Sequence variants of a minibinder against Ribonuclease P protein component 1

The target is Ribonuclease P protein component 1.

Target sequence: MTLTAQNLVRHELTGMEVEVVISKDPNKIGIKGVVVEESKNLLTIKTSKNETKIPKKECVFRFKLGGQKIDINGEKLVGRPEDRIKR

Starting minibinder sequence: DPEEEAIKAAIDNLLEEAMKILSRIDDYGGDPKAFAAIDRSIAKVKAVFASGKSSLEKHKDLLKILIDLVKELTAILEEVIKENQ

Here is the predicted structure of the unmutated complex.
Amino acid sequence: MTLTAQNLVRHELTGMEVEVVISKDPNKIGIKGVVVEESKNLLTIKTSKNETKIPKKECVFRFKLGGQKIDINGEKLVGRPEDRIKR
Amino acid sequence: DPEEEAIKAAIDNLLEEAMKILSRIDDYGGDPKAFAAIDRSIAKVKAVFASGKSSLEKHKDLLKILIDLVKELTAILEEVIKENQ
């Protein structure tokens, strides 16, 4: 299965490499790491320095998938993984 | 400071516009030029935060970066729309 923005909505995000490429809070732009936890409204991203919780709705995220990069508006990722998978 | 508040409001509007334009480009399958434009803008934003400038000067620099980003993304979107009609 080739991963796309629409496919990504239905996948668990934990373990994926991620970068915040746009955010309504400019201080969050450029945060890069691995998703270590996900809730309805937040991604927890482990960077080289710390773990930070990023609101999904405020950001465009770049996920790296097998050499591909996919930008997705985080409002499409709102919801728990199990709820998104059922949709 | 009214000047700084106006600049912050413009930054908010430009960030939202950039997010909308990227979503539209994604609807057409994305474009490598958009990834490159975003990468260049991230590097500039990081340099602003590392600069040691005043809050007002940082916001002015961010505004300029975001104006340029929105212009680039808009041009990319226009090309993508034309190529898919």
């Amino acid at each position: 299965m080739t991963l796309t923005a629409q496919n990504l909505v239905r996948h668990e995000l934990t373990g994926m490499e991620v970068e915040v490429v746009i955010s309504k809070d400019p201080n969050k732009i450029g945060i890069k790491g691995v998703v270590v936890e996900e809730s309805k409204n937040l991604l927890t991203i482990k960077t080289s320095k710390n773990e930070t919780k990023i609101p999904k709705k405020e950001c465009v995220f770049r996920f790296k998938l097998g050499g591909q990069k996919i930008d997705i508006n985080g409002e499409k990722l709102v919801g728990r993984p199990e709820d998104r998978i059922k949709r | 400071d009214p000047e700084e508040e106006a600049i912050k409001a413009a930054i908010d509007n430009l960030l939202e516009e950039a997010m909308k334009i990227l979503s539209r480009i994604d609807d057409y399958g994305g474009d490598p030029k958009a990834f490159a434009a975003i990468d260049r803008s991230i590097a500039k934003v990081k340099a602003v935060f590392a600069s040691g400038k005043s809050s007002l000067e940082k916001h002015k620099d961010l505004l300029k970066i975001l104006i340029d980003l929105v212009k680039e993304l808009t041009a990319i979107l226009e090309e993508v729309i034309k190529e898919n009609q």

All structures and outcomes here are computed predictions that have not been tested in the laboratory.

The starting design serves as the first reference, and the mutation K46->R leaves its modelled interface essentially unchanged. In helix 2 of the binder, K46 rests against target G30. Arginine keeps that contact, hydrogen-bonds to the G30 backbone and forms a salt bridge with target E19. These added polar contacts bring no evident benefit, and the mutation is not kept.

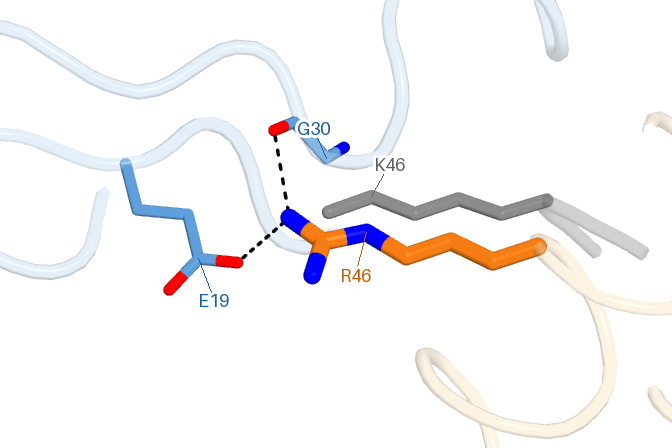
K46->R beside target E19 and G30, with the old side chain in gray, the new one in orange and target residues in blue. Throughout, dashed lines are the polar contacts of just the one model drawn; the text goes by what most predictions agree on, which may be fewer bonds.

With I38->Y, the modelled interface deteriorates. Binder I38, also in helix 2, makes a hydrophobic contact with target V21, whereas the tyrosine mutant cannot be placed reliably on the target. A rigid ring with a polar tip may fit poorly in a space that accommodates isoleucine.

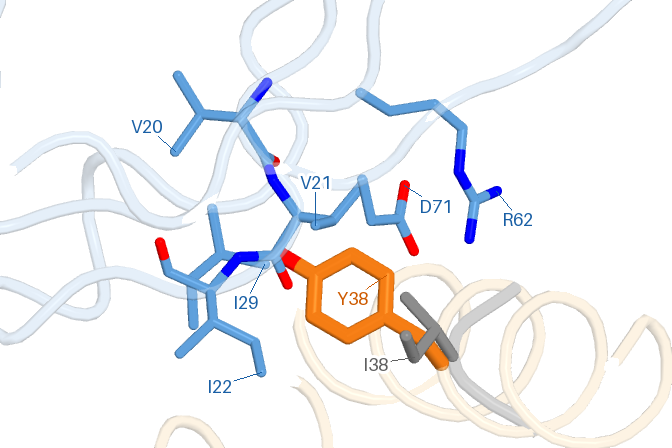
I38->Y laid onto the reference pose, with target V21, I22, R62 and D71.

The combination D12->Y + D26->Y + I38->F + D39->N also makes the modelled interface deteriorate. In the reference, D12 and D26 of binder helix 1 only graze the target, while I38 meets target V21 and D39 forms a salt bridge with target R62. The mutant has no dependable pose. An aromatic ring at position 38 and the loss of charge at 39 are both plausible causes, but their effects cannot be separated from those of the tyrosines.

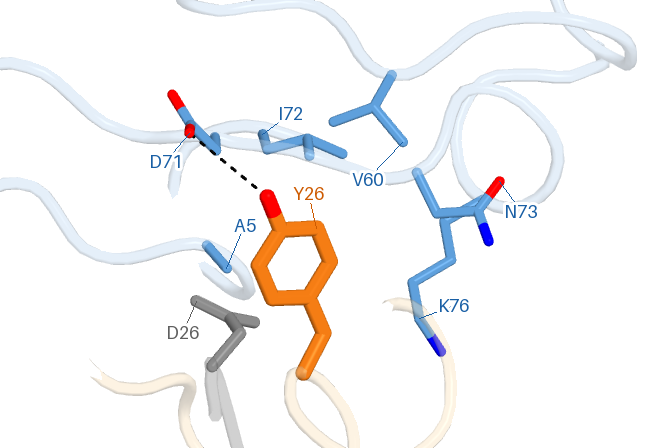
D26->Y near target A5, D71, N73 and K76.

D39->T makes little difference to the modelled interface. The salt bridge from binder D39 to target R62 gives way to a hydrogen bond from threonine to the same arginine. A neutral polar partner therefore appears sufficient here, although the reference retains aspartate.

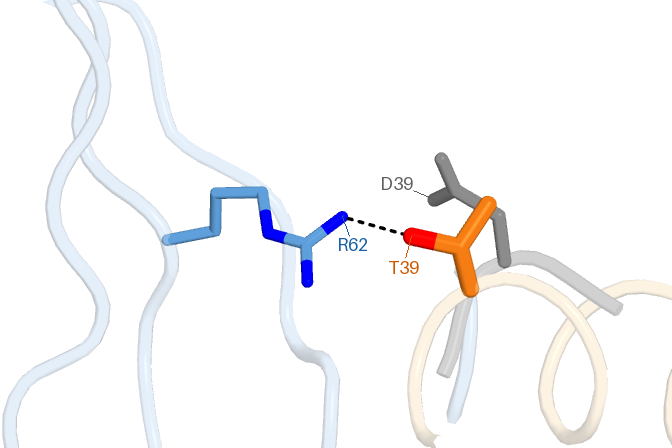
D39->T next to target R62.

The modelled interface improves with K46->T. The binder's lysine lies against target G30, but the shorter threonine makes no lasting contact with the target, so new contacts do not explain the gain. Together with the arginine result, this suggests that a long, positively charged side chain is of no advantage at this position. The mutant becomes the reference.

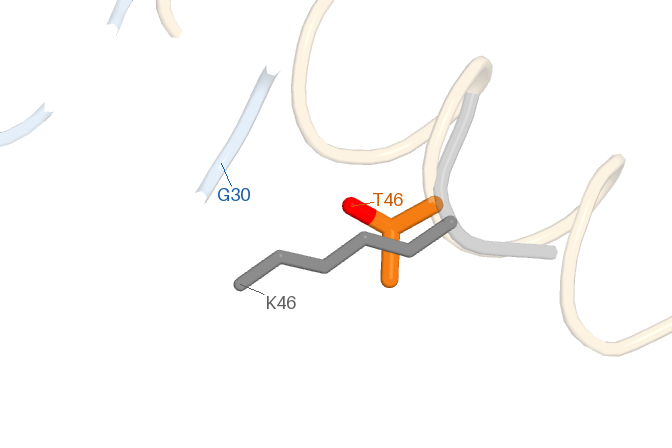
K46->T next to target G30.

On this background, I38->W causes the modelled interface to deteriorate sharply. Isoleucine sits against target V21, and with tryptophan in its place no reliable arrangement of the complex emerges. As with tyrosine, the likely difficulty is a bulky ring where helix 2 approaches the target closely.

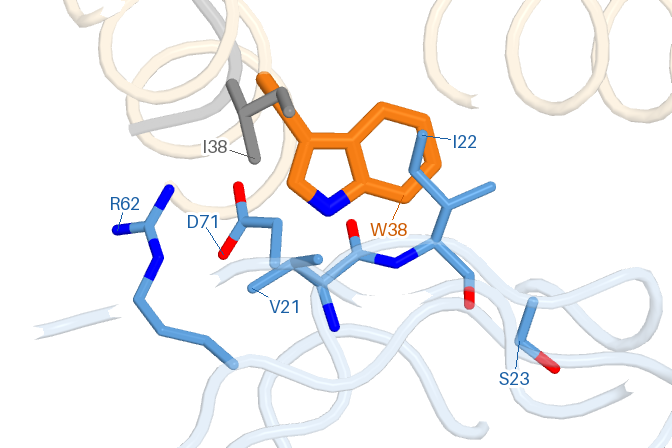
I38->W laid onto the reference pose, among target V21, I22, S23, R62 and D71.

For L15->N + I42->V + A43->E + G52->K, the modelled interface deteriorates. L15 in binder helix 1 lies across target S23, K24 and P26. Asparagine stays against S23 and K24 and hydrogen-bonds to the S23 backbone, but loses the proline. Binder V42 retains the contact with target V21 and also touches target I29, while positions 43 and 52 have no steady contact before or after. Target K24 gains packing from binder E16 and loses it from M19. Reduced nonpolar contact at position 15 is a reasonable explanation, though this mutant does not isolate it.

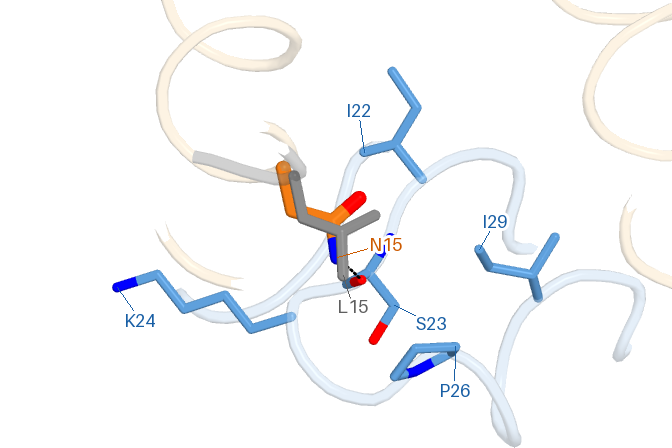
L15->N with target I22, S23, K24, P26 and I29.

I38->M likewise yields a modelled interface that deteriorates. Methionine keeps isoleucine's contact with target V21 and extends to target I22 and D71, so the contacts alone do not account for the decline. The compact, branched shape of isoleucine may matter more than reach, since a flexible chain gives up more freedom on being fixed at an interface.

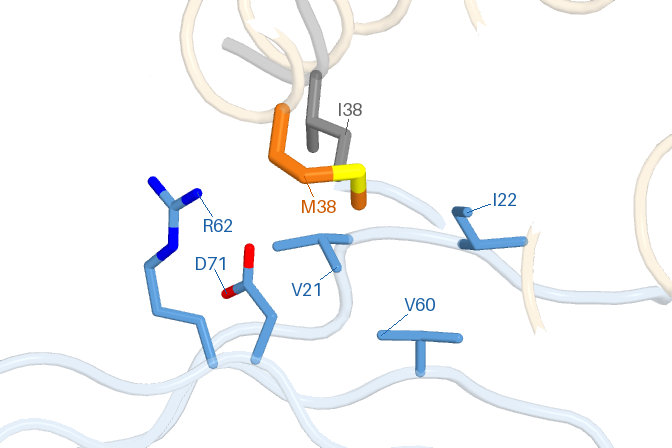
I38->M with target V21, I22, V60, R62 and D71.

When L15->H + A18->M + M19->I + V45->I are introduced together, the modelled interface deteriorates. In the reference, M19 of binder helix 1 spreads over target I22, K24, E58, C59 and V60, whereas isoleucine reaches only V60. Histidine at position 15 exchanges target P26 for I22. Binder M18 meets target I22 more fully than alanine does, and I45 preserves the contact with target I29. The salt bridge from binder E16 to target K24 disappears, as does the contact of binder F49 with target N27. The losses around positions 15 and 19 may outweigh the added packing, but no single mutation can be blamed.

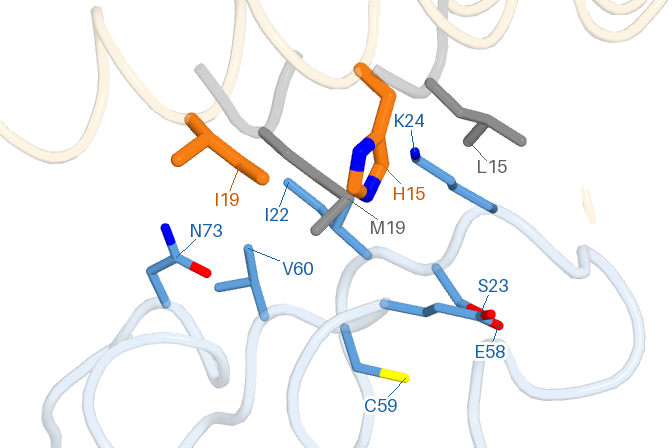
L15->H + M19->I near target I22, S23, K24, E58, C59 and V60.

The modelled interface deteriorates severely with M19->Y alone. The binder's methionine spans the target surface from I22 and K24 to E58, C59 and V60, while the tyrosine mutant has no trustworthy pose. A long, flexible side chain can probably follow this surface in a way that a flat ring cannot.

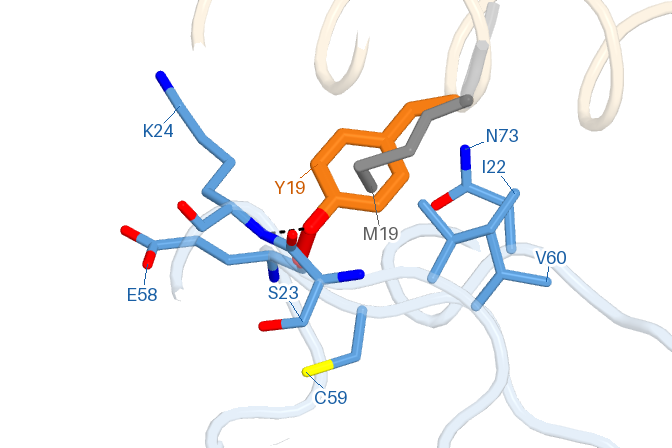
M19->Y with target I22, K24, E58, C59 and V60.

A similarly large deterioration of the modelled interface follows L15->F. Leucine fits against target S23, K24 and P26, but with phenylalanine the placement of the binder becomes uncertain. Both residues are hydrophobic, which implies that size and shape also matter at this position.

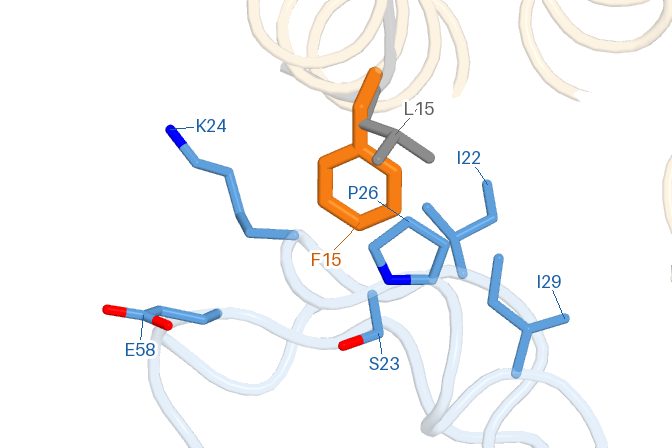
L15->F laid onto the reference pose, beside target S23, K24, P26 and I29.

In the mutant L15->Q + I38->M + D39->E + I42->T, the modelled interface deteriorates greatly. No pose is reliable enough to assign new contacts. Polar side chains replace the binder's leucine at target P26 and its isoleucine 42 at target V21, and the acid facing target R62 is lengthened. I38->M is already unfavorable alone, and the loss of nonpolar surface may compound it.

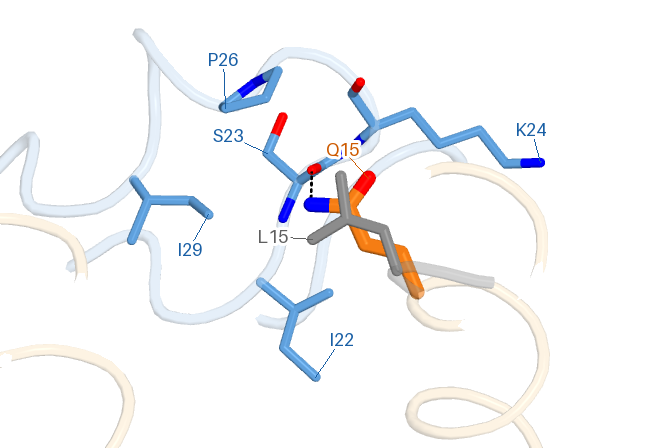
L15->Q with target I22, S23, K24, P26 and I29.

With D26->S, the modelled interface improves substantially. The aspartate in binder helix 1 only brushes target D71, another acid, whereas serine hydrogen-bonds to the D71 backbone. Elsewhere, binder S23 gains a hydrogen bond to target N73, and binder I38 gains contact with target I22. A small neutral residue probably relieves charge repulsion and lets the helix settle against this strand of the target. The mutation is carried forward with K46->T in the new reference.

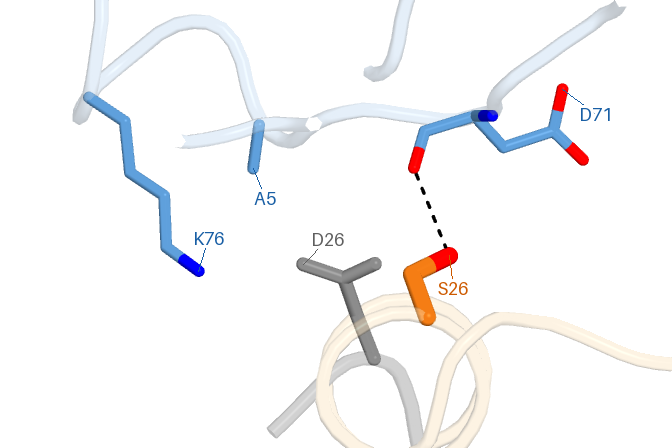
D26->S near target A5, D71 and K76.

F35->L makes the modelled interface deteriorate. In binder helix 2, the ring of F35 covers target R62, K69, I70 and D71. Leucine retains R62 and K69 but no longer reaches I70 or D71. A hydrogen bond from its backbone to target R62 and a new contact between binder I38 and that arginine do not compensate. The broad aromatic face seems better suited to these strands, where long charged side chains also offer nonpolar stems.

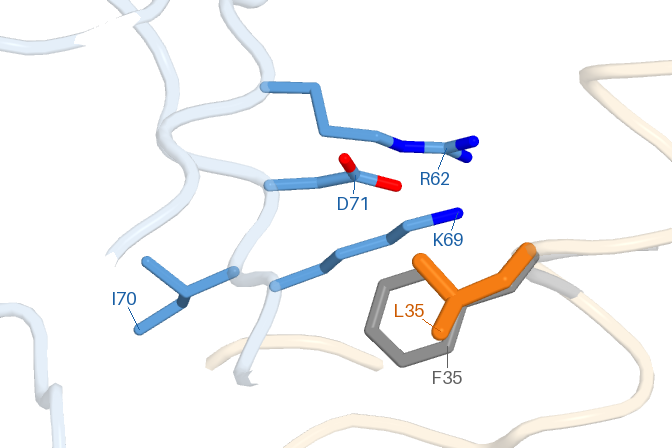
F35->L against target R62, K69, I70 and D71.

The modelled interface holds steady under G30->P. This binder loop glycine has no persistent target contact, and proline comes only marginally within reach of target K69. The loop appears to tolerate a more rigid residue, and the reference is unchanged.

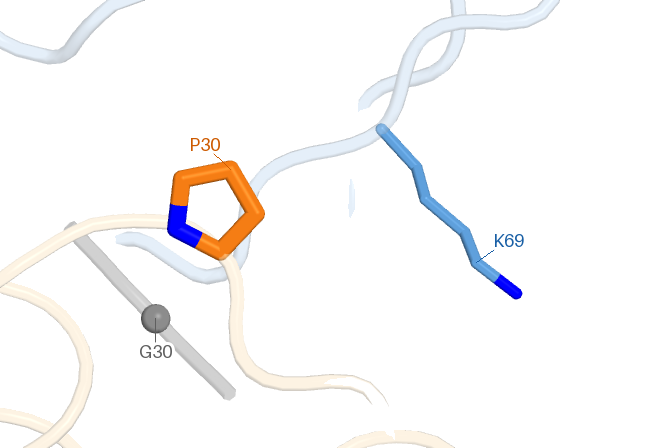
Binder G30->P next to target K69.

E16->Q + L22->N + S26->R + F35->Q produces a steep deterioration of the modelled interface. In the reference, binder E16 has no steady contact, L22 lies against target I22, V60 and D71, S26 bonds to the target D71 backbone, and F35 covers the patch around target R62. The mutant cannot be positioned with confidence. Losing the small serine and the aromatic ring would fit the earlier results, although the individual contributions are unresolved.

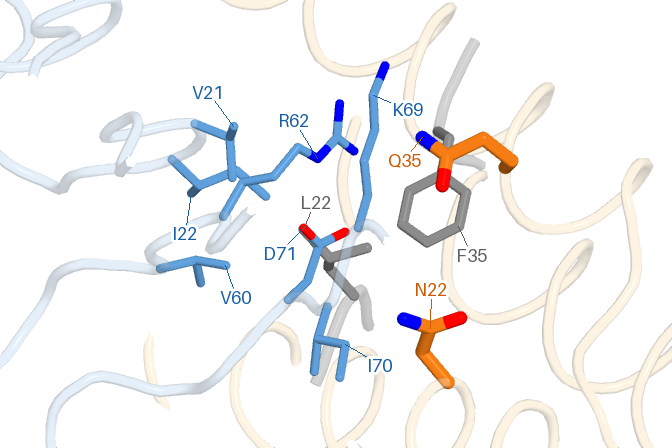
F35->Q + L22->N with target I22, V60, R62, K69, I70 and D71.

For D12->T + L22->A + G30->P + L66->A, the modelled interface improves. The new side chains themselves do little: T12 and P30 skim target K24 and K69, respectively, and position 66 in helix 3 still has no steady target contact. A22 gives up leucine's packing against target I22, V60 and D71, keeping only a faint touch on I22. Meanwhile, binder L15 gains contact with target S23 and I29, binder E16 meets target K24, and binder D39 no longer sits near the like charge of target E19. The contact from binder M19 to target K24 and the hydrogen bond from binder S23 to target N73 are lost. A small repositioning of the binder may underlie the gain, which cannot be assigned to any one mutation. All four enter the reference.

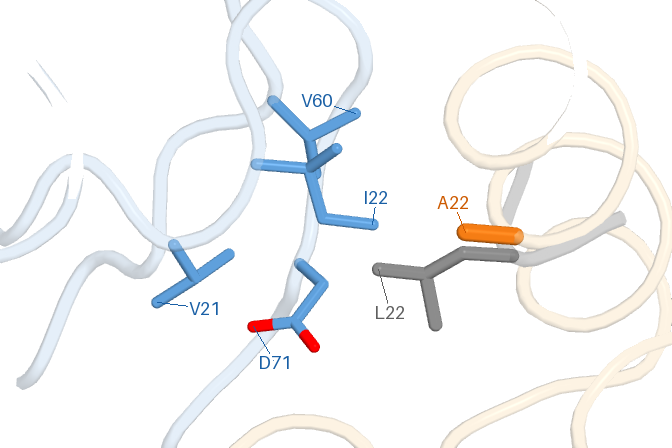
L22->A near target V21, I22, V60 and D71.

I42->V has no appreciable effect on the modelled interface. Like isoleucine, valine in helix 2 contacts target V21 and I29, and binder L69 additionally reaches target I22. Either branched hydrophobic residue seems adequate, and isoleucine stays in the reference.

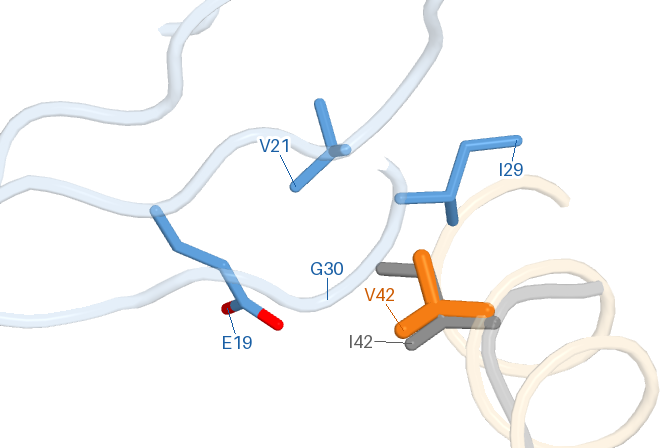
I42->V with target E19, V21, I29 and G30.

After F49->K, the modelled interface is much as before. The phenylalanine in binder helix 2 rests on target P26 and N27. Lysine remains against N27 and hydrogen-bonds to the backbone of target P26, N27 and I29. These polar interactions may offset the lost ring packing, but the mutation is not adopted.

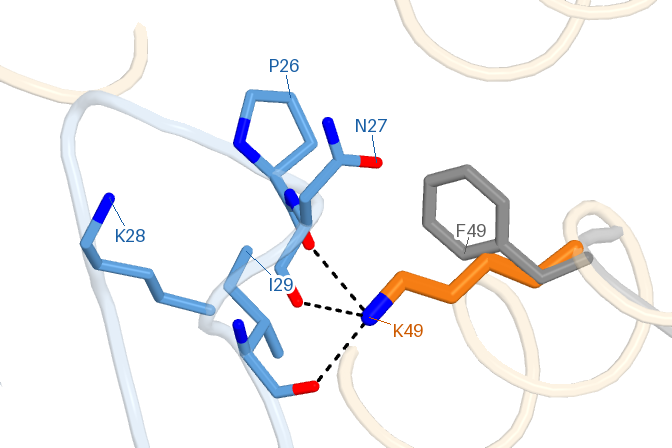
F49->K beside target P26, N27, K28 and I29.

The best design overall carries D12->T + L22->A + D26->S + G30->P + K46->T + L66->A. Its modelled interface is greatly improved over that of the starting design and is predicted with confidence.

Final minibinder sequence: DPEEEAIKAAITNLLEEAMKIASRISDYGPDPKAFAAIDRSIAKVTAVFASGKSSLEKHKDLLKIAIDLVKELTAILEEVIKENQ

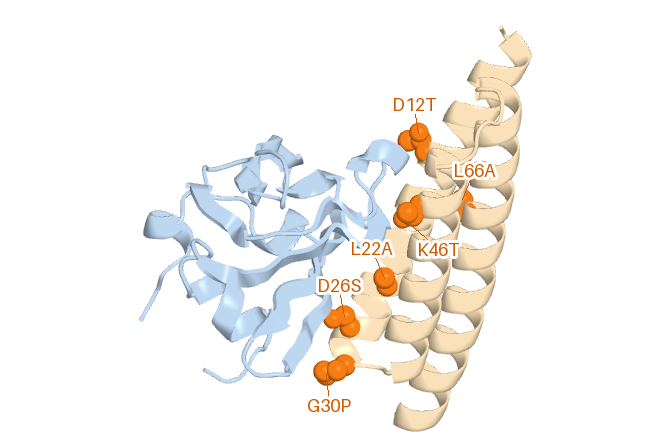
The final complex, with the target in pale blue, the binder in pale orange and side chains that differ from the start as orange spheres.

For this target, the predictions favor closely fitted hydrophobic side chains on binder helices 1 and 2. Leucine at 15 suits target S23, K24, P26 and I29, and flexible methionine at 19 suits the surface from target I22 to E58, C59 and V60. Phenylalanine is preferred at 35, over target R62, K69 and D71, and isoleucine at 38, against target V21 and I22. Position 42 accepts isoleucine or valine, with binder V45 also covering target I29.

Around this core, the predictions favor a small neutral hydrogen-bonding residue at binder position 26, facing target D71, and threonine over a long basic residue at 46. Position 39 can meet target R62 with aspartate or threonine, and position 49 accepts phenylalanine or lysine. The changes at 12, 22, 30 and 66 are supported as an improvement only as a group. The predictions argue against aromatic rings at 15, 19 and 38, methionine at 38, leucine at 35 and aspartate at 26, and they give no reason to prefer a side chain merely because it makes more contacts.